Substitutions in a nanobody against a TIGR02450 family Trp-rich protein

The target is a TIGR02450 family Trp-rich protein from Gammaproteobacteria, or possibly one domain of it: MNKINPKKLLNSKWTAVTPINKEKHFIISKMQFDEEGIVVVDCCIEAVMSKRAMTINWLDLKDESHWLQGWK

The binder is a nanobody (VHH) of 119 residues, with this starting sequence: QVQLQESGGGLVQAGGSLRLSCAASERTISFDLMGWYRQAPGKEREFVATIVEDGNEDYADSVKGRFTISRDNAKNTVYLQMNSLKPEDTAVYYCAAYRASPVKYFEYWGQGTQVTVSS

Co-folded model of the target and the binder:
């Protein structure tokens, strides 16, 4: 399981273990927290190749069967 | 300010070869990912090839087996060896380089170099 601090996710590099549509390399392009700065209310990941962005649950990044930290 | 400069484009007959080069103006900045994209007139820009800093390569299906990407980290330069060229490879080829730090994501593009493949 990937160890993740959500306050350090913005601009972090990620690799999809099983790329779809040649989208292998990703960057966290947006992180938004609640007013108290505690709860993540938005997390966006963007494919480097296509610029396609999508909202994800940041906890999904903990799953090593789907995501690797860094661009590999 | 980092600038990317492509070279090596031109006119070539089908079946021929070209080697594109793309050099970064700043040699002290490392890039996590570098790559090549192309755009033919009237078409969307499409992915051609990428190479990560540790050497893993990825290719579009249309160029696999004909094109080879490589990089020289000491020169901060990425190359595209294009063999067995076809008229369908005619496009402007763009170099891209990517770096991410905890503070900021950087994405750089060259101005493009024309490749024309005559039949």
């Amino acid at each position: 399981m990937n160890k993740i601090n959500p306050k350090k996710l913005l601009n972090s590099k990620w690799t999809a273990v099983t790329p779809i549509n040649k989208e292998k390399h990703f960057i966290i392009s947006k992180m938004q927290f609640d007013e108290e700065g505690i709860v993540v209310v938005d997390c966006c990941i963007e494919a480097v190749m296509s610029k396609r962005a999508m909202t994800i649950n940041w906890l999904d990044l903990k799953d090593e069967s789907h995501w690797l930290q860094g661009w590999k | 300010q980092v600038q990317l400069q492509e070279s090596g484009g031109g006119l070539v007959q089908a079946g021929g070869s070209l080697r594109l080069s793309c050099a970064a103006s700043e040699r002290t900045i490392s890039f996590d990912l570098m790559g090549w994209y192309r755009q033919a007139p009237g078409k969307e820009r499409e992915f051609v090839a990428t190479i990560v800093e540790d050497g893993n390569e990825d290719y579009a299906d249309s160029v696999k087996g004909r094109f080879t990407i490589s990089r020289d980290n000491a020169k901060n330069t990425v190359y595209l060896q294009m063999n067995s060229l076809k008229p369908e490879d005619t496009a402007v080829y763009y170099c891209a380089a990517y770096r991410a730090s905890p503070v900021k994501y950087f994405e750089y593009w060259g101005q493009g170099t024309q490749v024309t493949v005559s039949s």

The site combines target strand residues N11, K13, H25, I27 and K51 with loop residues L10, P19, K22, K24, V48, M49, W71 and K72, so it offers a nonpolar surface interspersed with lysines. Numbering runs sequentially along each chain and follows no antibody scheme.

In the starting complex, target W71 lies against binder D32 and L33 of CDR1 and Y98 of CDR3, while target M49 meets the framework residues Y37 and F47. Binder D32, D58, D61 and E107 form salt bridges with target K13, K24, K22 and K51, respectively. All structures and binding effects here are computed, and experiments might show something different. Each variant is built on and compared with the template, meaning the best design so far.

Variant 1. Y98L, in CDR3, is computed to be strongly unfavorable. In the template the tyrosine rests against target V48 and W71, whereas with leucine the nanobody cannot be placed reliably on the target. Leucine is hydrophobic but shorter and without a flat ring, which suggests that hydrophobicity alone is not enough here. The starting design remains the template.

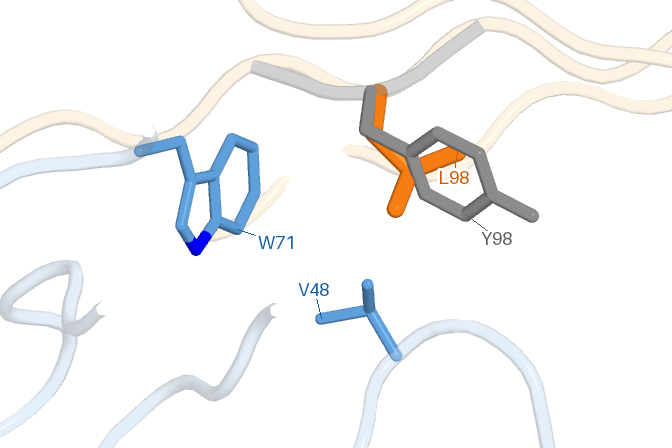
Y98L beside target V48 and W71, with the old side chain in gray, the new one in orange and target residues in blue. The close-ups each come from a single predicted structure, whose polar contacts are dashed; the text goes by what most predictions agree on, which may be fewer bonds.

Variant 2. D58F/V103E is computed to be strongly favorable and becomes the template. In CDR2, binder D58 contacts only target K24. Phenylalanine gives up that salt bridge but stays against K24 and also reaches target P19, K22 and M49. Proline, methionine and the aliphatic stems of lysines all make reasonable partners for a ring. In CDR3, the backbone hydrogen bond from V103 to target N11 gives way to a glancing contact from E103. The broader packing at 58 is the more visible explanation, but the pair does not separate the two contributions.

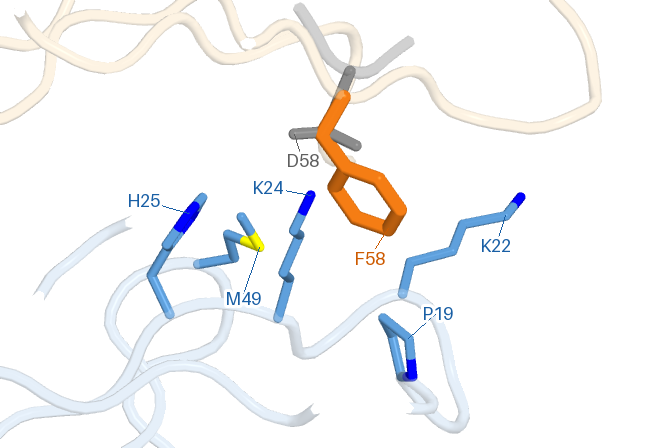
D58F with target P19, K22, K24, H25 and M49.

Variant 3. For E103H, the computed effect is unfavorable, and glutamate stays. Both side chains only graze target N11, so direct contacts do not explain the difference. A negative charge may suit this lysine-rich site at longer range, an attraction that a mostly neutral histidine would lose.

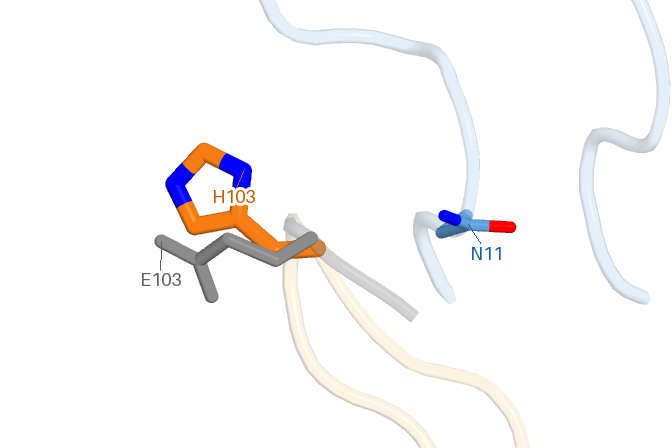
E103H near target N11.

Variant 4. Together, D32E/F58D are computed to be unfavorable. Glutamate at 32 in CDR1 preserves what aspartate does, lying against target K13 and W71 and pairing with the lysine's charge. Aspartate at 58 recovers the salt bridge to target K24 but lets go of P19, K22 and M49, and binder D61 no longer packs against target K22. The return to a small, charged residue at 58 is the likelier cause, although a cost from the longer acid at 32 cannot be excluded.

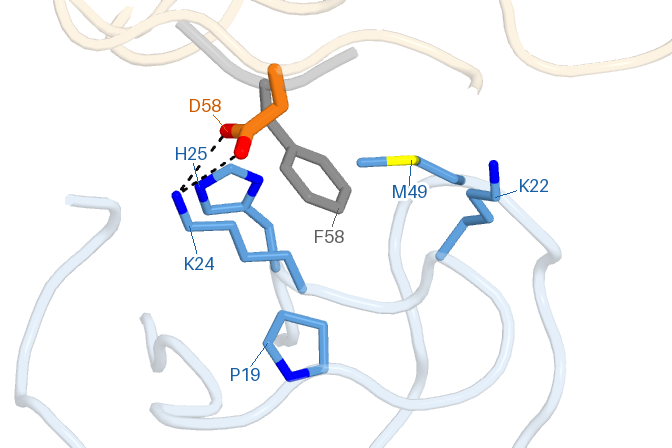
F58D with target P19, K22, K24, H25 and M49.

Variant 5. F58D/P102E is computed to be unfavorable as well. Position 58 again falls back on target K24 alone, with the same loss of packing by binder D61. In CDR3, the backbone hydrogen bond from P102 to target N11 disappears, and the glutamate merely brushes target K8. Neither this variant nor the previous one isolates F58D, but both are consistent with nonpolar packing at 58 being worth more than the salt bridge.

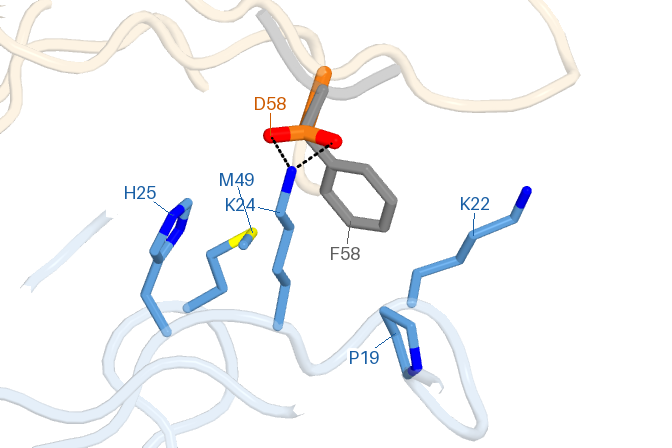
F58D shown among target P19, K22, K24, H25 and M49.

Variant 6. L33I, in CDR1, has a strongly unfavorable computed effect. Isoleucine contacts target H25 and W71 just as leucine does, but the surroundings of that tryptophan change: binder A100 gains contact with it and binder V52 loses contact. These shifts look modest for so large a penalty. Because the two side chains are isomers, shape is the probable issue, with branching next to the backbone perhaps fitting poorly against the target's rings.

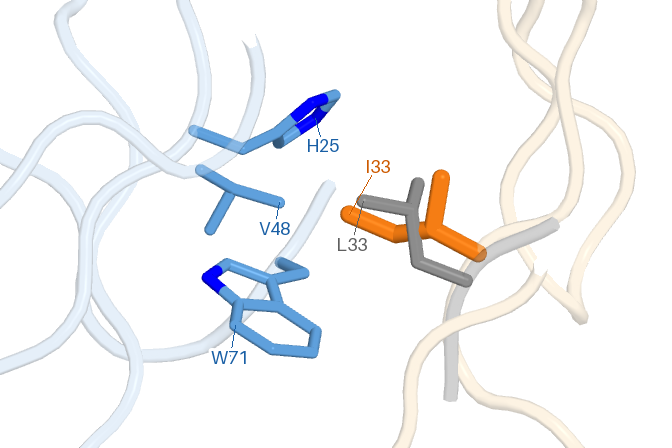
L33I with target H25, V48 and W71.

Variant 7. At the same position, L33V is also computed to be strongly unfavorable. No dependable binding geometry emerges, so the fate of the contacts with target H25 and W71 cannot be read. Valine shares isoleucine's beta branch and is shorter, which supports the inference that this spot needs the shape and reach of leucine. The template keeps L33.

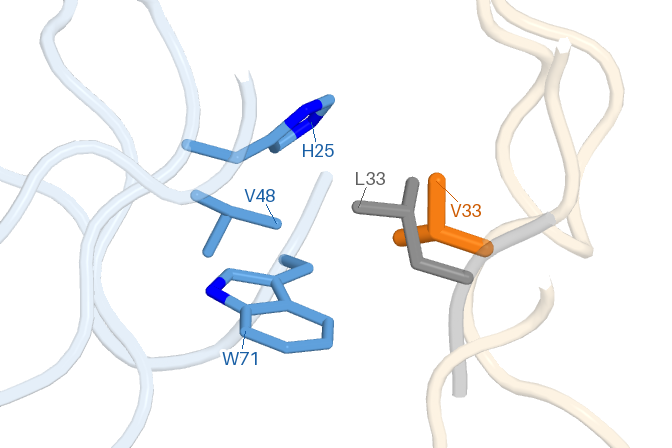
L33V with target H25, V48 and W71.

Variant 8. The CDR2 substitution V52W is computed to be unfavorable by a wide margin. The template's valine nestles against target H25, W71 and K72, while the tryptophan variant has no well-defined position on the target. An indole is probably too large for a space that valine already occupies, and could hold the neighboring binder residues away from their partners.

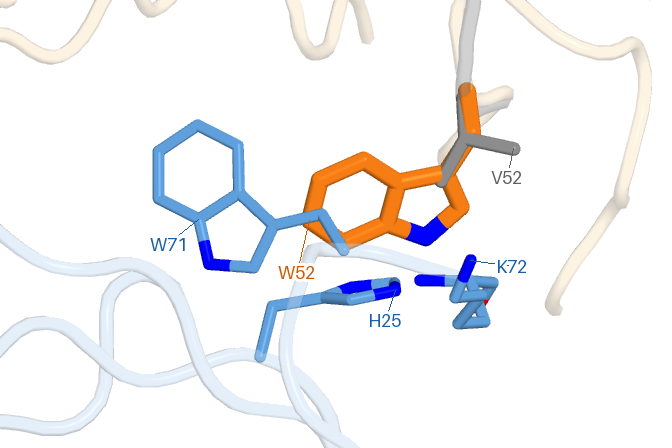
V52W laid onto the template's pose, with target H25, W71 and K72.

Variant 9. With D32I/A100K, the computed result is strongly unfavorable. Both original residues lie against target K13, with binder D32 supplying a salt bridge and also touching target W71. The variant yields no trustworthy complex to inspect. Chemically, it removes the acidic partner of target K13 and puts another positive charge beside it, and either substitution or both could be responsible.

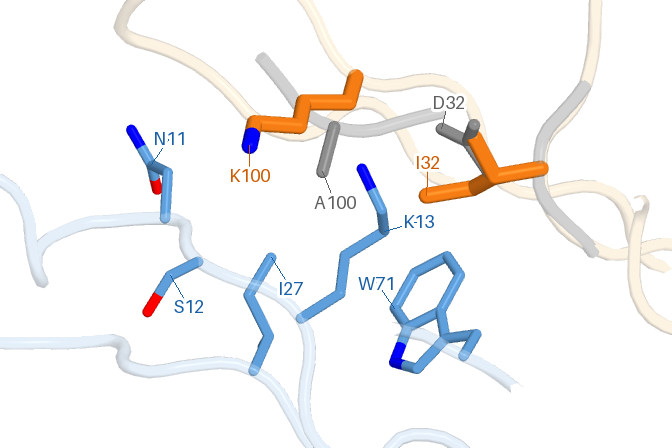
D32I/A100K laid onto the template's pose, with target N11, S12, K13, I27 and W71.

Variant 10. F31I/D54G is computed to be favorable, and both substitutions enter the template. Neither position 31 in CDR1 nor position 54 in CDR2 makes a persistent contact with the target, before or after, so the contacts offer no explanation. A smaller hydrophobic residue at 31, or glycine's backbone freedom at 54, might help the loops present their neighboring residues, but that is conjecture and neither can be credited alone.

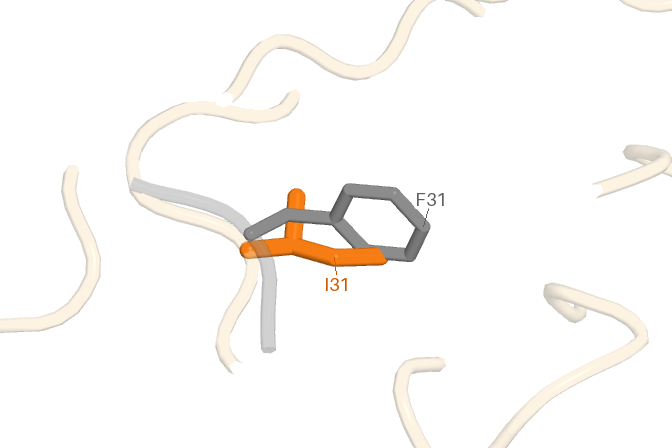
F31I, with no target residue near enough to be drawn.

Variant 11. P102F, in CDR3, comes out as unfavorable in the computation. Proline's backbone hydrogen bond to target N11 is lost, and the phenylalanine only skims target L10. Binder A100 gains a backbone hydrogen bond to target K13, but binder N56 and Y105 lose their packing against target K72 and W71, respectively. Proline may hold the loop in a useful shape, and the new ring finds little surface to bury in return. P102 is retained.

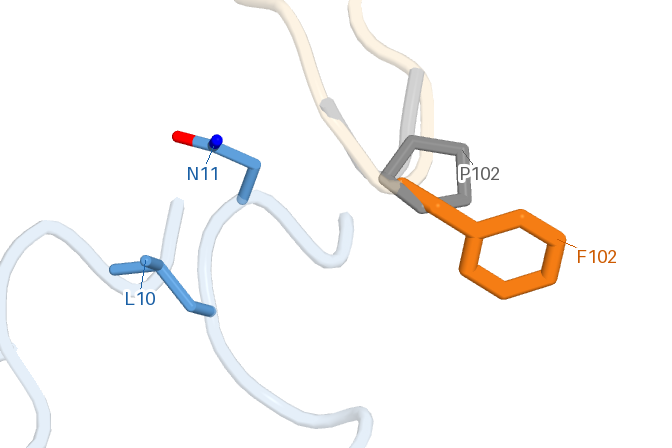
P102F beside target L10 and N11.

Variant 12. F106S, further along CDR3, is computed to be favorable and is carried forward. Neither side chain has a lasting contact with the target. Elsewhere, binder A100 gains the backbone hydrogen bond to target K13, while binder T50 loses its packing against target M49. This points to an indirect effect, perhaps on how CDR3 settles. The same hydrogen bond appears with P102F, so it does not by itself ensure a gain.

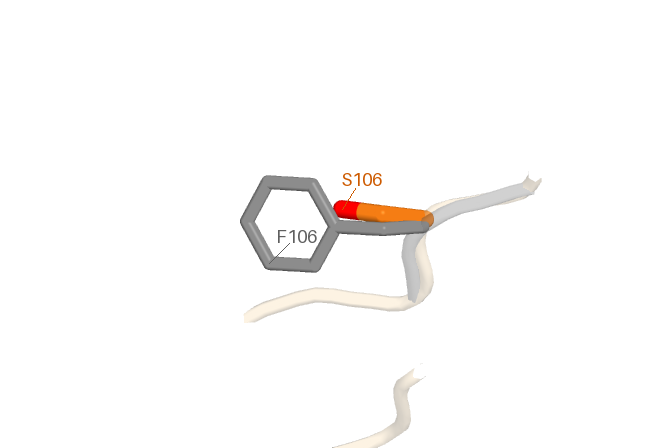
F106S, with no target residue close enough to appear.

Variant 13. F58M is computed to be roughly neutral, and the template keeps phenylalanine. Methionine stays against target K22 and K24 but drops P19 and M49, and binder D61 loses its packing against target K22. Those particular contacts therefore seem dispensable. What methionine and phenylalanine share, and aspartate lacks, is a sizeable nonpolar side chain that can lie along both target lysines.

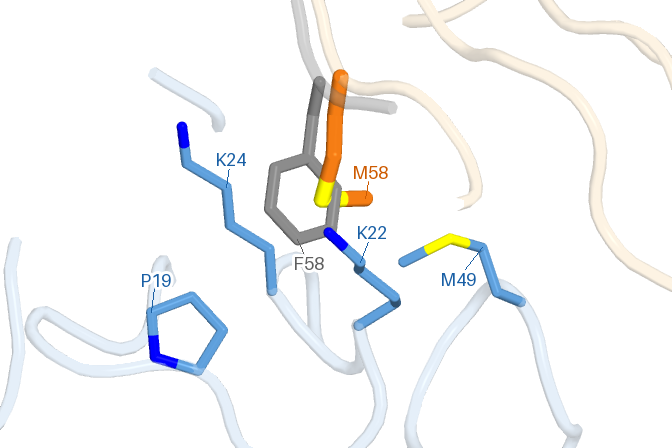
F58M with target P19, K22, K24 and M49.

Variant 14. The computed effect of E107W, in CDR3, is strongly unfavorable. Glutamate forms a salt bridge with target K51, and with tryptophan in its place the arrangement of the complex becomes uncertain. Losing the charge pair is a plausible cause, although the added bulk could matter too.

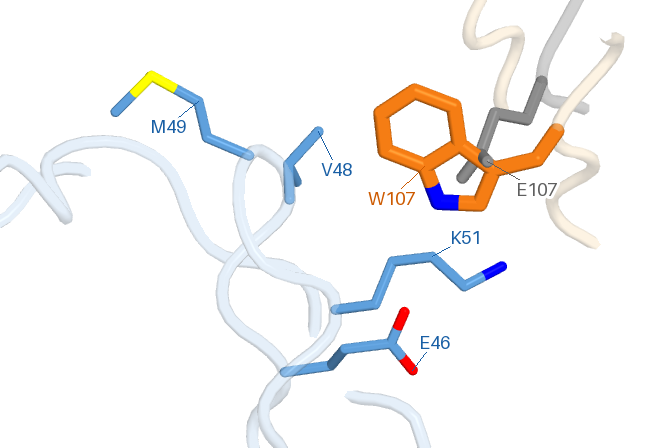
E107W with target E46, V48, M49 and K51.

Variant 15. T50K/S101D is computed to be highly unfavorable. In CDR2, T50 makes only marginal contact with target H25, whereas lysine hydrogen bonds to it and lies against both H25 and M49. Around it, binder L33 loses target H25, and binder F58 trades target P19 and K22 for H25. Position 101 in CDR3 just grazes target N11 in either form. The long lysine seems to make its contacts at the expense of existing packing, while adding positive charge at a basic site, but S101D may share the blame.

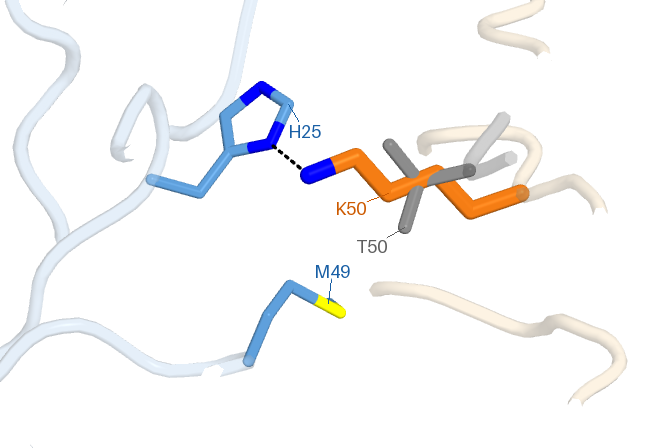
T50K with target H25 and M49.

Variant 16. N56S, in CDR2, makes essentially no computed difference, so asparagine stays. It rests against target K72, while the shorter serine has only faint contact with target K24 and K72. The packing at this position appears to contribute little.

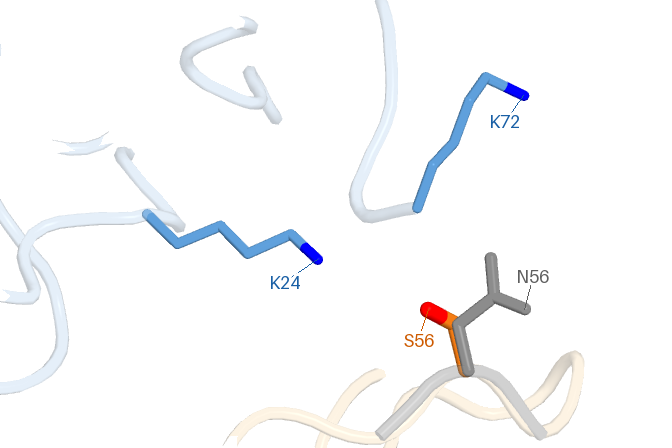
N56S with target K24 and K72.

Variant 17. Y98F is computed to be unfavorable. The ring still lies against target V48 and W71, and only the hydroxyl is gone. No hydrogen bond from that hydroxyl to the target is evident, so the contacts leave the penalty unexplained. The cost is smaller than that of leucine on the starting design, suggesting that the ring does much of the work and the hydroxyl adds something further.

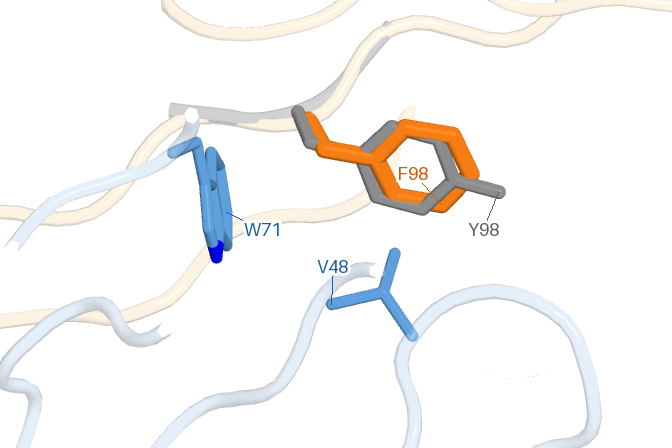
Y98F beside target V48 and W71.

Variant 18. For Y98T/Y105T, both in CDR3, the computed outcome is strongly unfavorable. T98 keeps target W71 but loses V48. T105 keeps target I27 and gains a hydrogen bond to N11, but no longer reaches W71. The backbone hydrogen bond from binder A100 to target K13 also goes. A new polar contact apparently cannot replace the surface covered by the aromatic rings, though the share due to position 105 is unknown, given how sensitive 98 is alone.

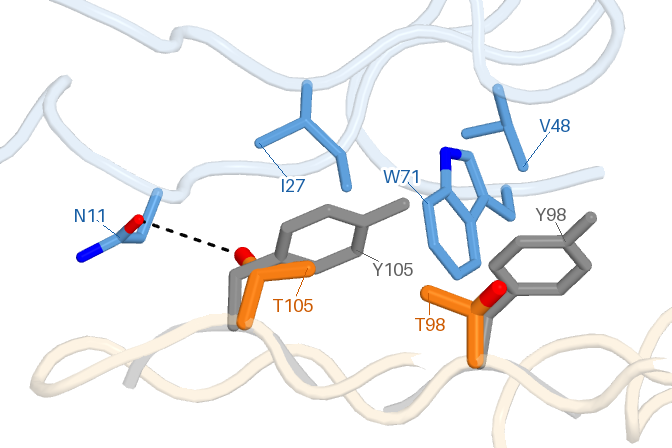
Y98T/Y105T with target N11, I27, V48 and W71.

The best design overall is variant 12, which carries F31I/D54G/D58F/V103E/F106S relative to the start. It is computed to be far more favorable than the starting design, and its interface is predicted with confidence.

Its sequence is: QVQLQESGGGLVQAGGSLRLSCAASERTISIDLMGWYRQAPGKEREFVATIVEGGNEFYADSVKGRFTISRDNAKNTVYLQMNSLKPEDTAVYYCAAYRASPEKYSEYWGQGTQVTVSS

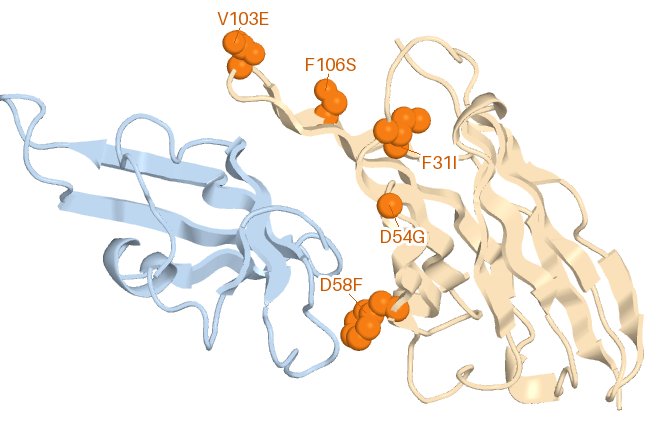
The whole final complex, with the target in pale blue, the binder in pale orange and the side chains that differ from the start as orange spheres.

Against this target, the predictions favor a close nonpolar fit around W71 and its neighbors H25 and V48. On the binder, that means leucine at 33, a compact residue such as valine at 52 and tyrosine at 98, with Y105 spanning target I27 and W71. Framework Y37 and F47 cover target M49, although no variant tests them. At binder position 58, a sizeable nonpolar side chain, either phenylalanine or methionine, suits the stems of target K22 and K24.

Around this core, the favored designs pair binder D32, D61 and E107 with target K13, K22 and K51, and keep backbone hydrogen bonds from binder A100 and P102 to target K13 and N11. Glutamate is preferred to histidine at binder position 103. Away from direct contact, the predictions favor serine at 106 and the combination of I31 and G54. They argue against beta branching at 33, great bulk at 52, a nonaromatic residue at 98, and exchanging P102 or E107 for a large aromatic. New lysines at binder positions 50 and 100 also look best avoided on this basic surface, though each is tested only alongside another substitution.